# A nanobody against a Xanthocytophaga response regulator

The nanobody covered a surface of its target, a response regulator from Xanthocytophaga, where an aspartate-rich helix ran beside a strand bearing histidine and tyrosine side chains. A second helix and neighbouring loops formed the rim. All structures and binding effects described here were predicted by computation, and none was measured.

Target sequence: MSSENPFFILVAEDDPDDQDILQILLDTHFPQWHYHIVNNGQLLIDYLSNKTPQPFPVSLVLIDINMPVKDGIETLKSLRTMIEYKYLPVVAFSTSGNKWMEDTFMKAGGNAYLQKPDKLEQMVYVLSQLPELIKKTGNK

Starting nanobody: EVQLVESGGGLVQTGDSLRLSCAASGSLSSVRSWAWFRQAPGKQRELVARVTSRGYLVYADFAKVRFTISRDTAKQTVYLQMSSLRPEDTAVYYCAVDDEYGYYWGQGTQVTVSS

Computed backbone of the complex, before any changes:
């Protein structure tokens, strides 16, 4: 009988509609996953830095790289200075398909850069790939 | 510091109803959602139901017909009305709330459904 920790996604997303959509999709299609959504990069850093009681370790960070308080690239850079999270998988999730931004994110130590799809079924598919994605990228 | 306390669990028979309550002490900032989870022995904790601050409701498939989540924001309290209980509903039920700063869990309340 498995007592392993669930797949736990920590999400930084500032748009309340995108937050609601993501929460509904995760609850509906991935009920065995755990997730927590914060509004910005600083709150994400605070979550990982503080001794908030959490029953499960974070498996992957999913970041909107254009957040208002602390952008996704700066958030990633901060995470990579934290010894506990030097190797934590970090995936960008962005409406922007900008090649420069993708290159900058990956150069800063990101593990993957994904564009948000327009359709909900495509969003479910993208989310379903996250465990496989971190296996391929987290081995570097 | 936010603390969640569940109540209303107990031993009941198949077909019975129960109403679980969960009250938050302390200050919550910009609540995003309230949820109920359950965990049977040797199984993973699973979502039962969630209500978001904007009013969206999500229910697990096993709960869609038989359970109702509701909240009283003035009392910082969430409820789970459970009907037509079955032995497979036997579990520890946990409430959870997330707000701007954190994700908080209660200690859980046991629900046991006998045949």
């Amino acid at each position: 009988m498995s007592s392993e920790n669930p797949f736990f996604i920590l999400v930084a997303e500032d748009d309340p509609d995108d937050q609601d959509i993501l929460q509904i999709l995760l609850d509906t299609h991935f009920p065995q996953w755990h997730y927590h959504i914060v509004n910005n990069g600083q709150l994400l850093i605070d979550y990982l830095s503080n001794k908030t009681p959490q029953p499960f370790p974070v498996s992957l960070v999913l970041i909107d790289i254009n957040m208002p308080v602390k952008d996704g690239i700066e958030t990633l850079k901060s995470l990579r200075t934290m010894i506990e999270y030097k190797y934590l998988p970090v995936v960008a999730f962005s409406t922007s398909g900008n090649k420069w931004m993708e290159d900058t994110f990956m150069k800063a130590g990101g593990n993957a850069y994904l564009q948000k799809p327009d359709k909900l079924e495509q969003m479910v598919y993208v989310l379903s790939q996250l465990p496989e994605l971190i296996k391929k990228t987290g081995n570097k | 510091e936010v603390q969640l306390v569940e109540s209303g669990g107990g031993l009941v028979q198949t077909g019975d109803s129960l109403r679980l309550s969960c009250a938050a002490s302390g200050s919550l900032s910009s609540v995003r959602s309230w949820a109920w989870f359950r965990q049977a022995p040797g199984k993973q904790r699973e979502l039962v139901a969630r209500v978001t601050s904007r009013g969206y409701l999500v229910y697990a498939d096993f709960a869609k017909v038989r359970f109702t989540i509701s909240r009283d924001t003035a009392k910082q309290t969430v409820y789970l009305q459970m009907s037509s209980l079955r032995p497979e509903d036997t579990a520890v039920y946990y409430c959870a709330v997330d707000d701007e700063y954190g994700y908080y869990w209660g200690q859980g309340t046991q629900v046991t459904v006998s045949s």

Residues are numbered sequentially along each chain, without an antibody numbering scheme. At the start, the binder's CDR2 loop lay along the acidic helix, around target D17, D20 and D27. CDR1 reached target Q19, Q23, I37 and N39, while CDR3 and the adjoining framework covered target H34, H36 and the rim. Each round introduced a mutation into the parent sequence, meaning the best design up to that point.

## CDR3 and CDR1 along the target's strand

In round 1, D98P probably left the binder holding the target far less tightly, according to the prediction. The CDR3 aspartate had only grazed target Q23 and H36, yet with proline the complex could not be modelled reliably. Such light contacts did not explain the loss. Proline restricts the backbone and lacks an amide hydrogen, so it may have distorted the loop. The parent sequence was kept.

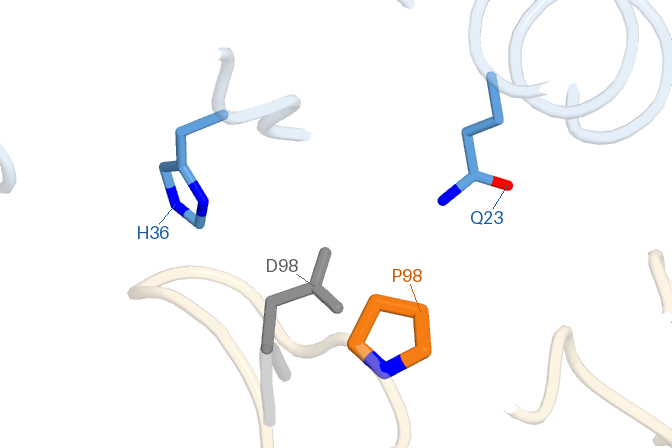
Binder mutation D98P near target Q23 and H36, with the old side chain in gray, the new one in orange and target residues in blue. These views use one predicted model apiece and draw its polar contacts as dashes; only those that persist from model to model count as bonds in the text.

Round 2 brought R32L, which was predicted to worsen binding greatly and was discarded. In CDR1, R32 had made hydrogen bonds to target Q19, N39 and the backbone of I37, while also resting against I37. The variant had no dependable placement on the target. A leucine side chain cannot form hydrogen bonds, which was a plausible cause.

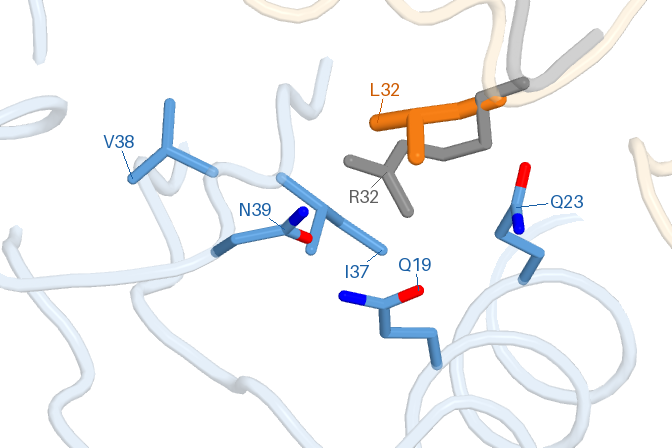
Binder mutation R32L with target Q19, Q23, I37, V38 and N39.

Judged against the parent sequence, R32W in round 3 conferred sharply diminished predicted binding and was also dropped. Again, no trustworthy bound arrangement emerged. Tryptophan offers bulk and one hydrogen-bond donor, but its rigid rings presumably could not bridge target Q19, I37 and N39 as arginine's flexible chain and branched tip had.

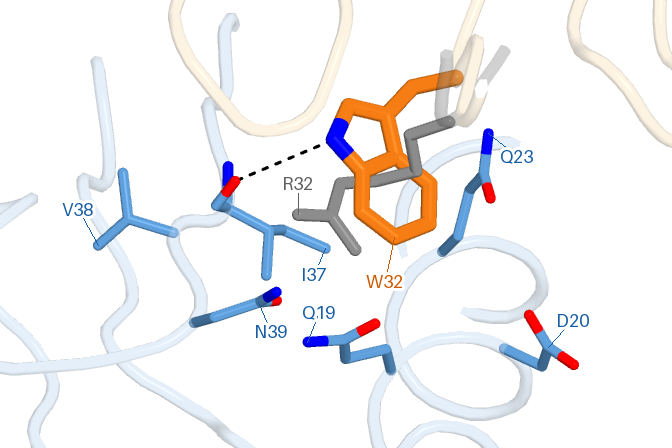
Binder mutation R32W with target Q19, D20, Q23, I37, V38 and N39.

After E100G in round 4, the binder showed roughly the same computed affinity as the parent sequence, which stayed in place. The CDR3 glutamate had merely brushed target L43, and glycine made similarly faint contact with I37, V38, N39 and L43. Elsewhere, binder R32 stopped resting on target I37, and binder S33 lost its hydrogen bond to target Q23. The glutamate side chain appeared dispensable.

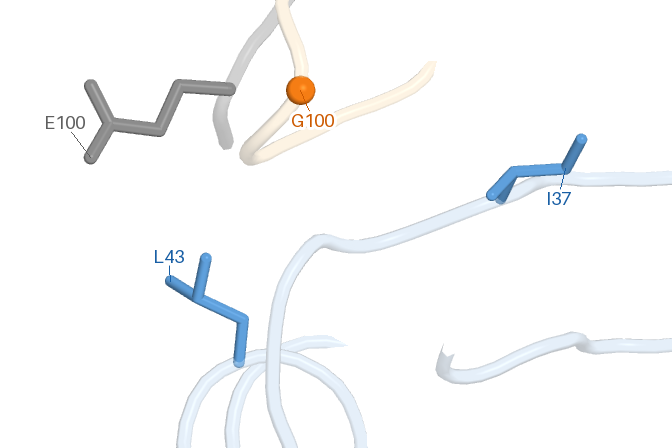
Binder mutation E100G with target I37 and L43.

## The acidic helix and the neighbouring strand

The short version for T52F in round 5: better predicted binding. Threonine in CDR2 had scarcely reached target Q23, whereas phenylalanine lay against both Q23 and I24. The larger ring probably helped by covering nonpolar surface on this otherwise polar helix. In the framework, binder F37 gained contact with target H34, and binder L47 with target P31. Binder S33 lost its hydrogen bond to Q23, and binder Y103 its contact with H34. T52F entered the parent sequence.

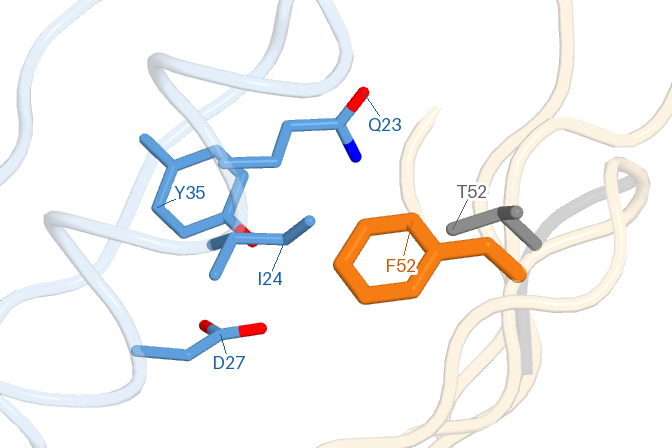
Binder mutation T52F with target Q23, I24, D27 and Y35.

In round 6, Y103R probably loosened the binder's modelled grip, and it was not kept. The CDR3 tyrosine had leaned on target H36, while arginine instead lay against target Y35 and hydrogen-bonded to it. New contacts formed along the helix, including a hydrogen bond from binder D98 to target Q23, but the framework's F37 and L47 let go of target H34 and P31, respectively. This suggested a shift in the binder's seating that cost more than the new bonds returned.

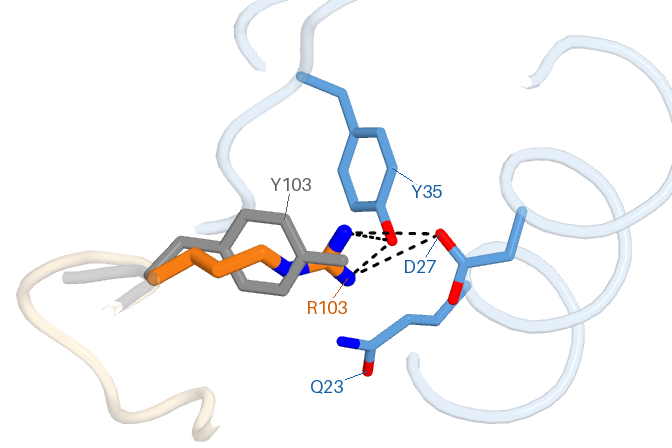
Binder mutation Y103R with target Q23, D27 and Y35, the old binder superimposed on the new pose.

Round 7 introduced R50H, which was computed to worsen binding severely and was rejected. R50 in CDR2 had lain against target D27, formed a salt bridge with it and hydrogen-bonded to target Y35. Histidine, shorter and usually neutral, still touched D27 and made a hydrogen bond to it, but lost the salt bridge and the link to Y35. Binder F37 and L47 again released target H34 and P31.

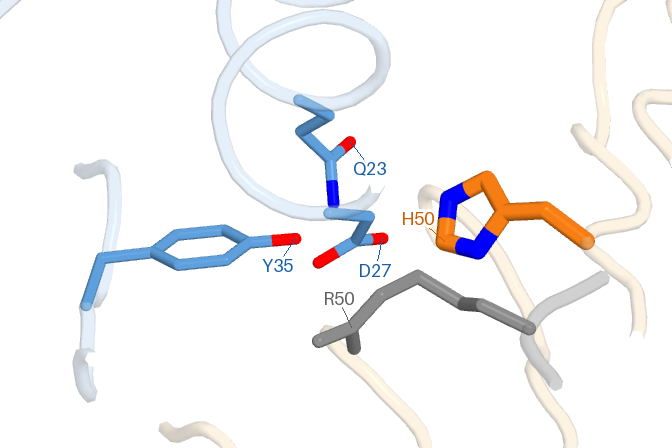
Binder mutation R50H with target Q23, D27 and Y35.

Compared with the parent sequence, R50I in round 8 conferred essentially no change in predicted binding, so arginine stayed. Isoleucine gave up the same salt bridge, Y35 bond and framework contacts as histidine, so those losses alone could not explain round 7. It nestled against target I24 and D27, while binder F37 moved onto target D27 and P31, and binder S33 regained its bond to target Q23. A snug nonpolar fit, helped by those adjustments, may have compensated for the missing charge pair.

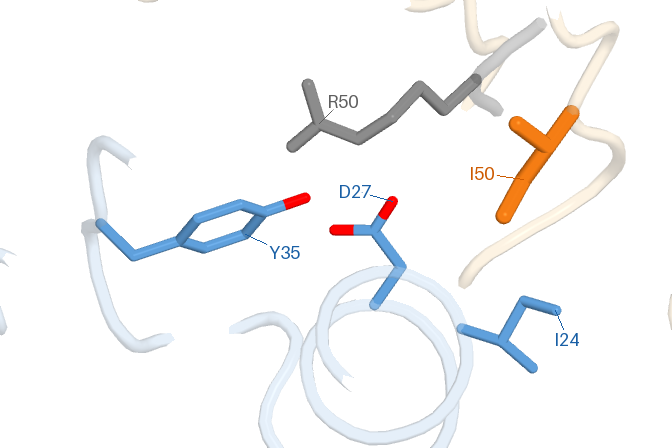
Binder mutation R50I with target I24, D27 and Y35.

After R50Y in round 9, the binder showed a large loss in computed affinity, and the parent sequence stood. The variant could not be placed with any certainty, leaving its contacts with target D27 and Y35 unknown. Since both ring-bearing replacements had fared badly while isoleucine was tolerated, shape seemed to matter more than charge at this position.

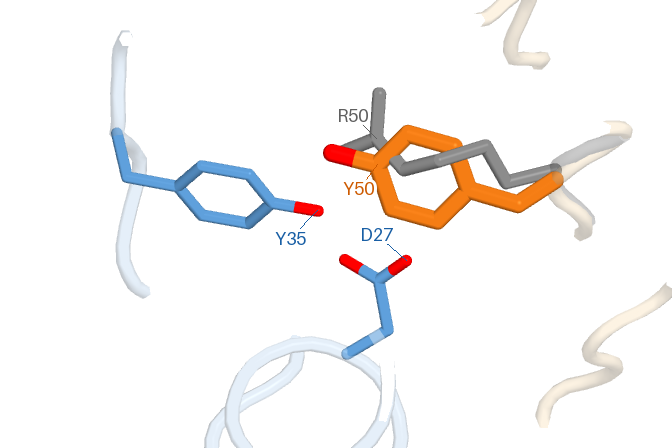
Binder mutation R50Y with target D27 and Y35, the variant superimposed on the earlier design's pose.

## CDR3 around the target's H36

The verdict on D99E in round 10: likely better binding, as modelled. Both aspartate and glutamate only skimmed target H36, so this residue's own contacts did not explain the gain. Its neighbours did change, as binder D98 acquired a hydrogen bond to H36 and binder E100 settled against target L43. The extra methylene may have let CDR3 sit more favorably without altering its charge. D99E joined T52F in the parent sequence.

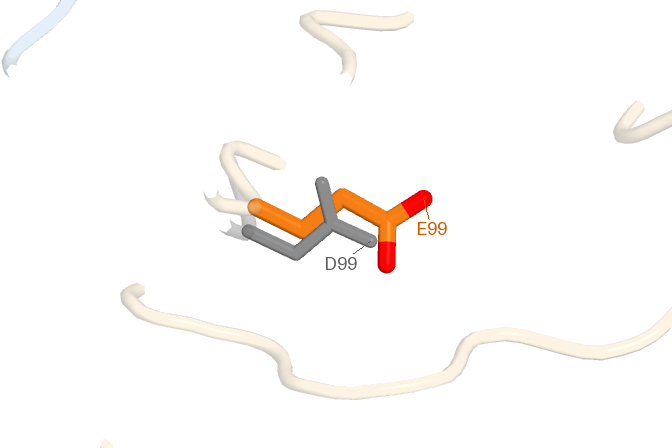
Binder mutation D99E, with no target residue near enough to be drawn.

In round 11, Y103R, now made in the updated parent sequence, was predicted to leave the binder attached far less tightly. Here the tyrosine had rested against target F8 and Q54, with a backbone hydrogen bond to Q54. Arginine exchanged these for a hydrogen bond to the backbone of target Y35. Binder D98 also lost its bond to target H36, and binder L47 its close fit against target P31. In both backgrounds, arginine had turned toward Y35 and apparently unsettled other parts of the interface. It was dropped again.

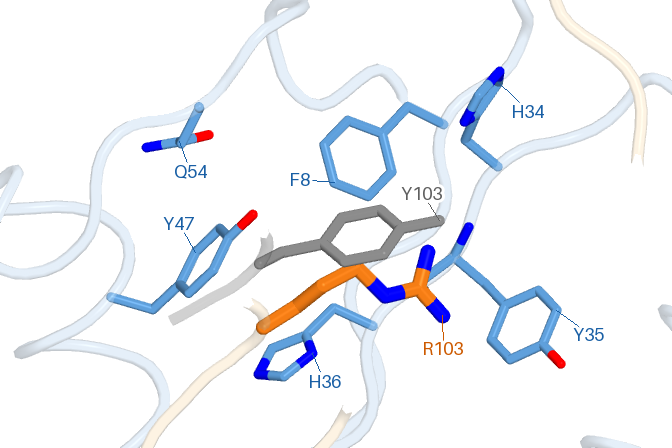
Binder mutation Y103R with target F8, H34, Y35, H36, Y47 and Q54.

Round 12 brought G102T, which worsened predicted binding and was set aside. Glycine and threonine each made only glancing contact with target H36, and no change in contacts accounted for the result. Glycine can adopt backbone angles that are difficult for a β-branched residue such as threonine, and CDR3 may have relied on that freedom.

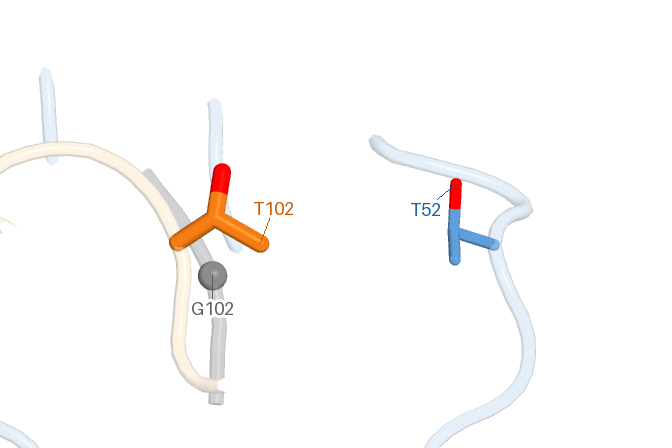
Binder mutation G102T with the target's T52.

## CDR2 on the helix

Judged against the parent sequence, the reversion F52T in round 13 conferred diminished binding in the prediction. The ring's close contact with target Q23 and I24 gave way to a light touch on D20 and Q23, and binder R54 no longer pressed against D20. This mirrored round 5 and indicated that phenylalanine still contributed with D99E present. F52 was retained.

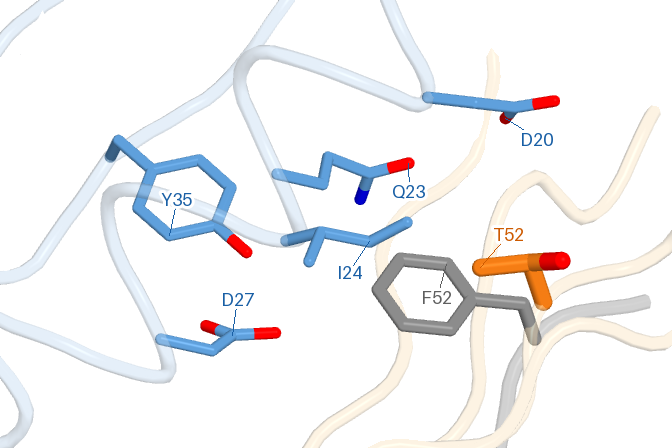
Binder mutation F52T with target D20, Q23, I24, D27 and Y35.

## CDR3 toward the rim

After Y103L in round 14, the binder showed a gain in predicted affinity over the parent sequence. Tyrosine had lain against target F8 and Q54. Leucine sat against target H36 instead and preserved the backbone hydrogen bond to Q54. Taken with the arginine results, this suggested that the site suited an uncharged, hydrophobic side chain, with compact leucine fitting better than tyrosine. Y103L was carried forward.

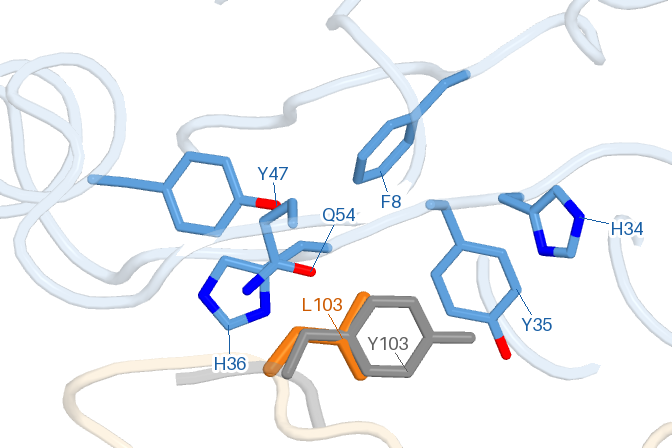
Binder mutation Y103L with target F8, H34, Y35, H36, Y47 and Q54.

The short version for Y104F in round 15: likely no change in computed binding. Neither aromatic residue kept up any contact with the target, so removing the hydroxyl presumably took nothing from the interface. The parent sequence kept its tyrosine.

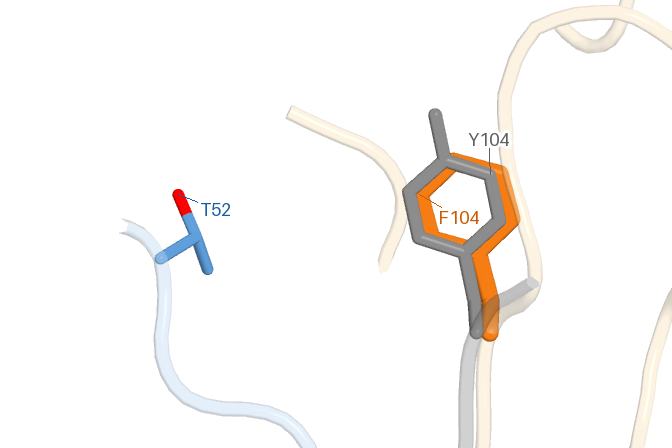
Binder mutation Y104F with the target's T52.

In round 16, E100N probably left the modelled binder holding the target about as tightly as before, and it was not adopted. Glutamate had only a marginal contact with target L43 in this parent sequence. The neutral asparagine fitted more closely against L43, and binder R32 regained its side-chain packing with target I37, yet these added contacts brought no evident benefit.

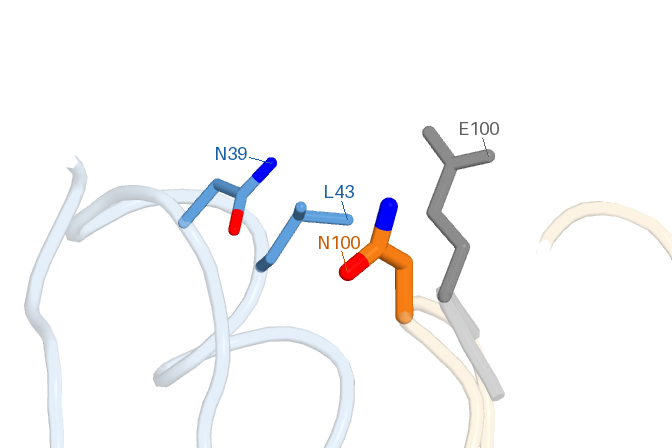
Binder mutation E100N with target N39 and L43.

## The whole interface

The best design carried T52F, D99E and Y103L. It was predicted to bind far better than the starting nanobody, and its interface was modelled with confidence.

Final nanobody: EVQLVESGGGLVQTGDSLRLSCAASGSLSSVRSWAWFRQAPGKQRELVARVFSRGYLVYADFAKVRFTISRDTAKQTVYLQMSSLRPEDTAVYYCAVDEEYGLYWGQGTQVTVSS

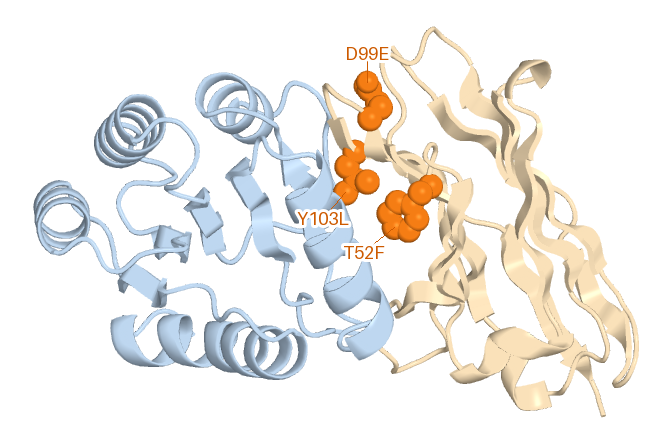
The final complex, with the target in pale blue, the binder in pale orange and the side chains changed by T52F, D99E and Y103L as orange spheres.

Along the acidic helix, the predictions favored a binder that combined positive charge with nonpolar cover. Binder R54 formed salt bridges with target D17 and D20, and binder R50 with target D27, although isoleucine served about as well at 50. Binder F52, Y56 and V58 covered the helix, with phenylalanine preferred to threonine at 52. In CDR1, arginine was favored at 32, where it hydrogen-bonded to target N39 and the I37 backbone.

Over the strand and rim, the predictions favored leucine at binder position 103 against target H36, aspartate at 98 bonded to that same histidine, and glutamate at 99 and glycine at 102, probably for loop shape. Binder Y101 covered target L43, and framework residues F37, R45, L47 and W105 extended the interface around target P31, H34, P55 and F56, though none of these binder positions was varied. Positions 100 and 104 tolerated the substitutions tried. The changes to avoid, by these predictions, were leucine or tryptophan at 32, histidine or tyrosine at 50, proline at 98, threonine at 102 and arginine at 103.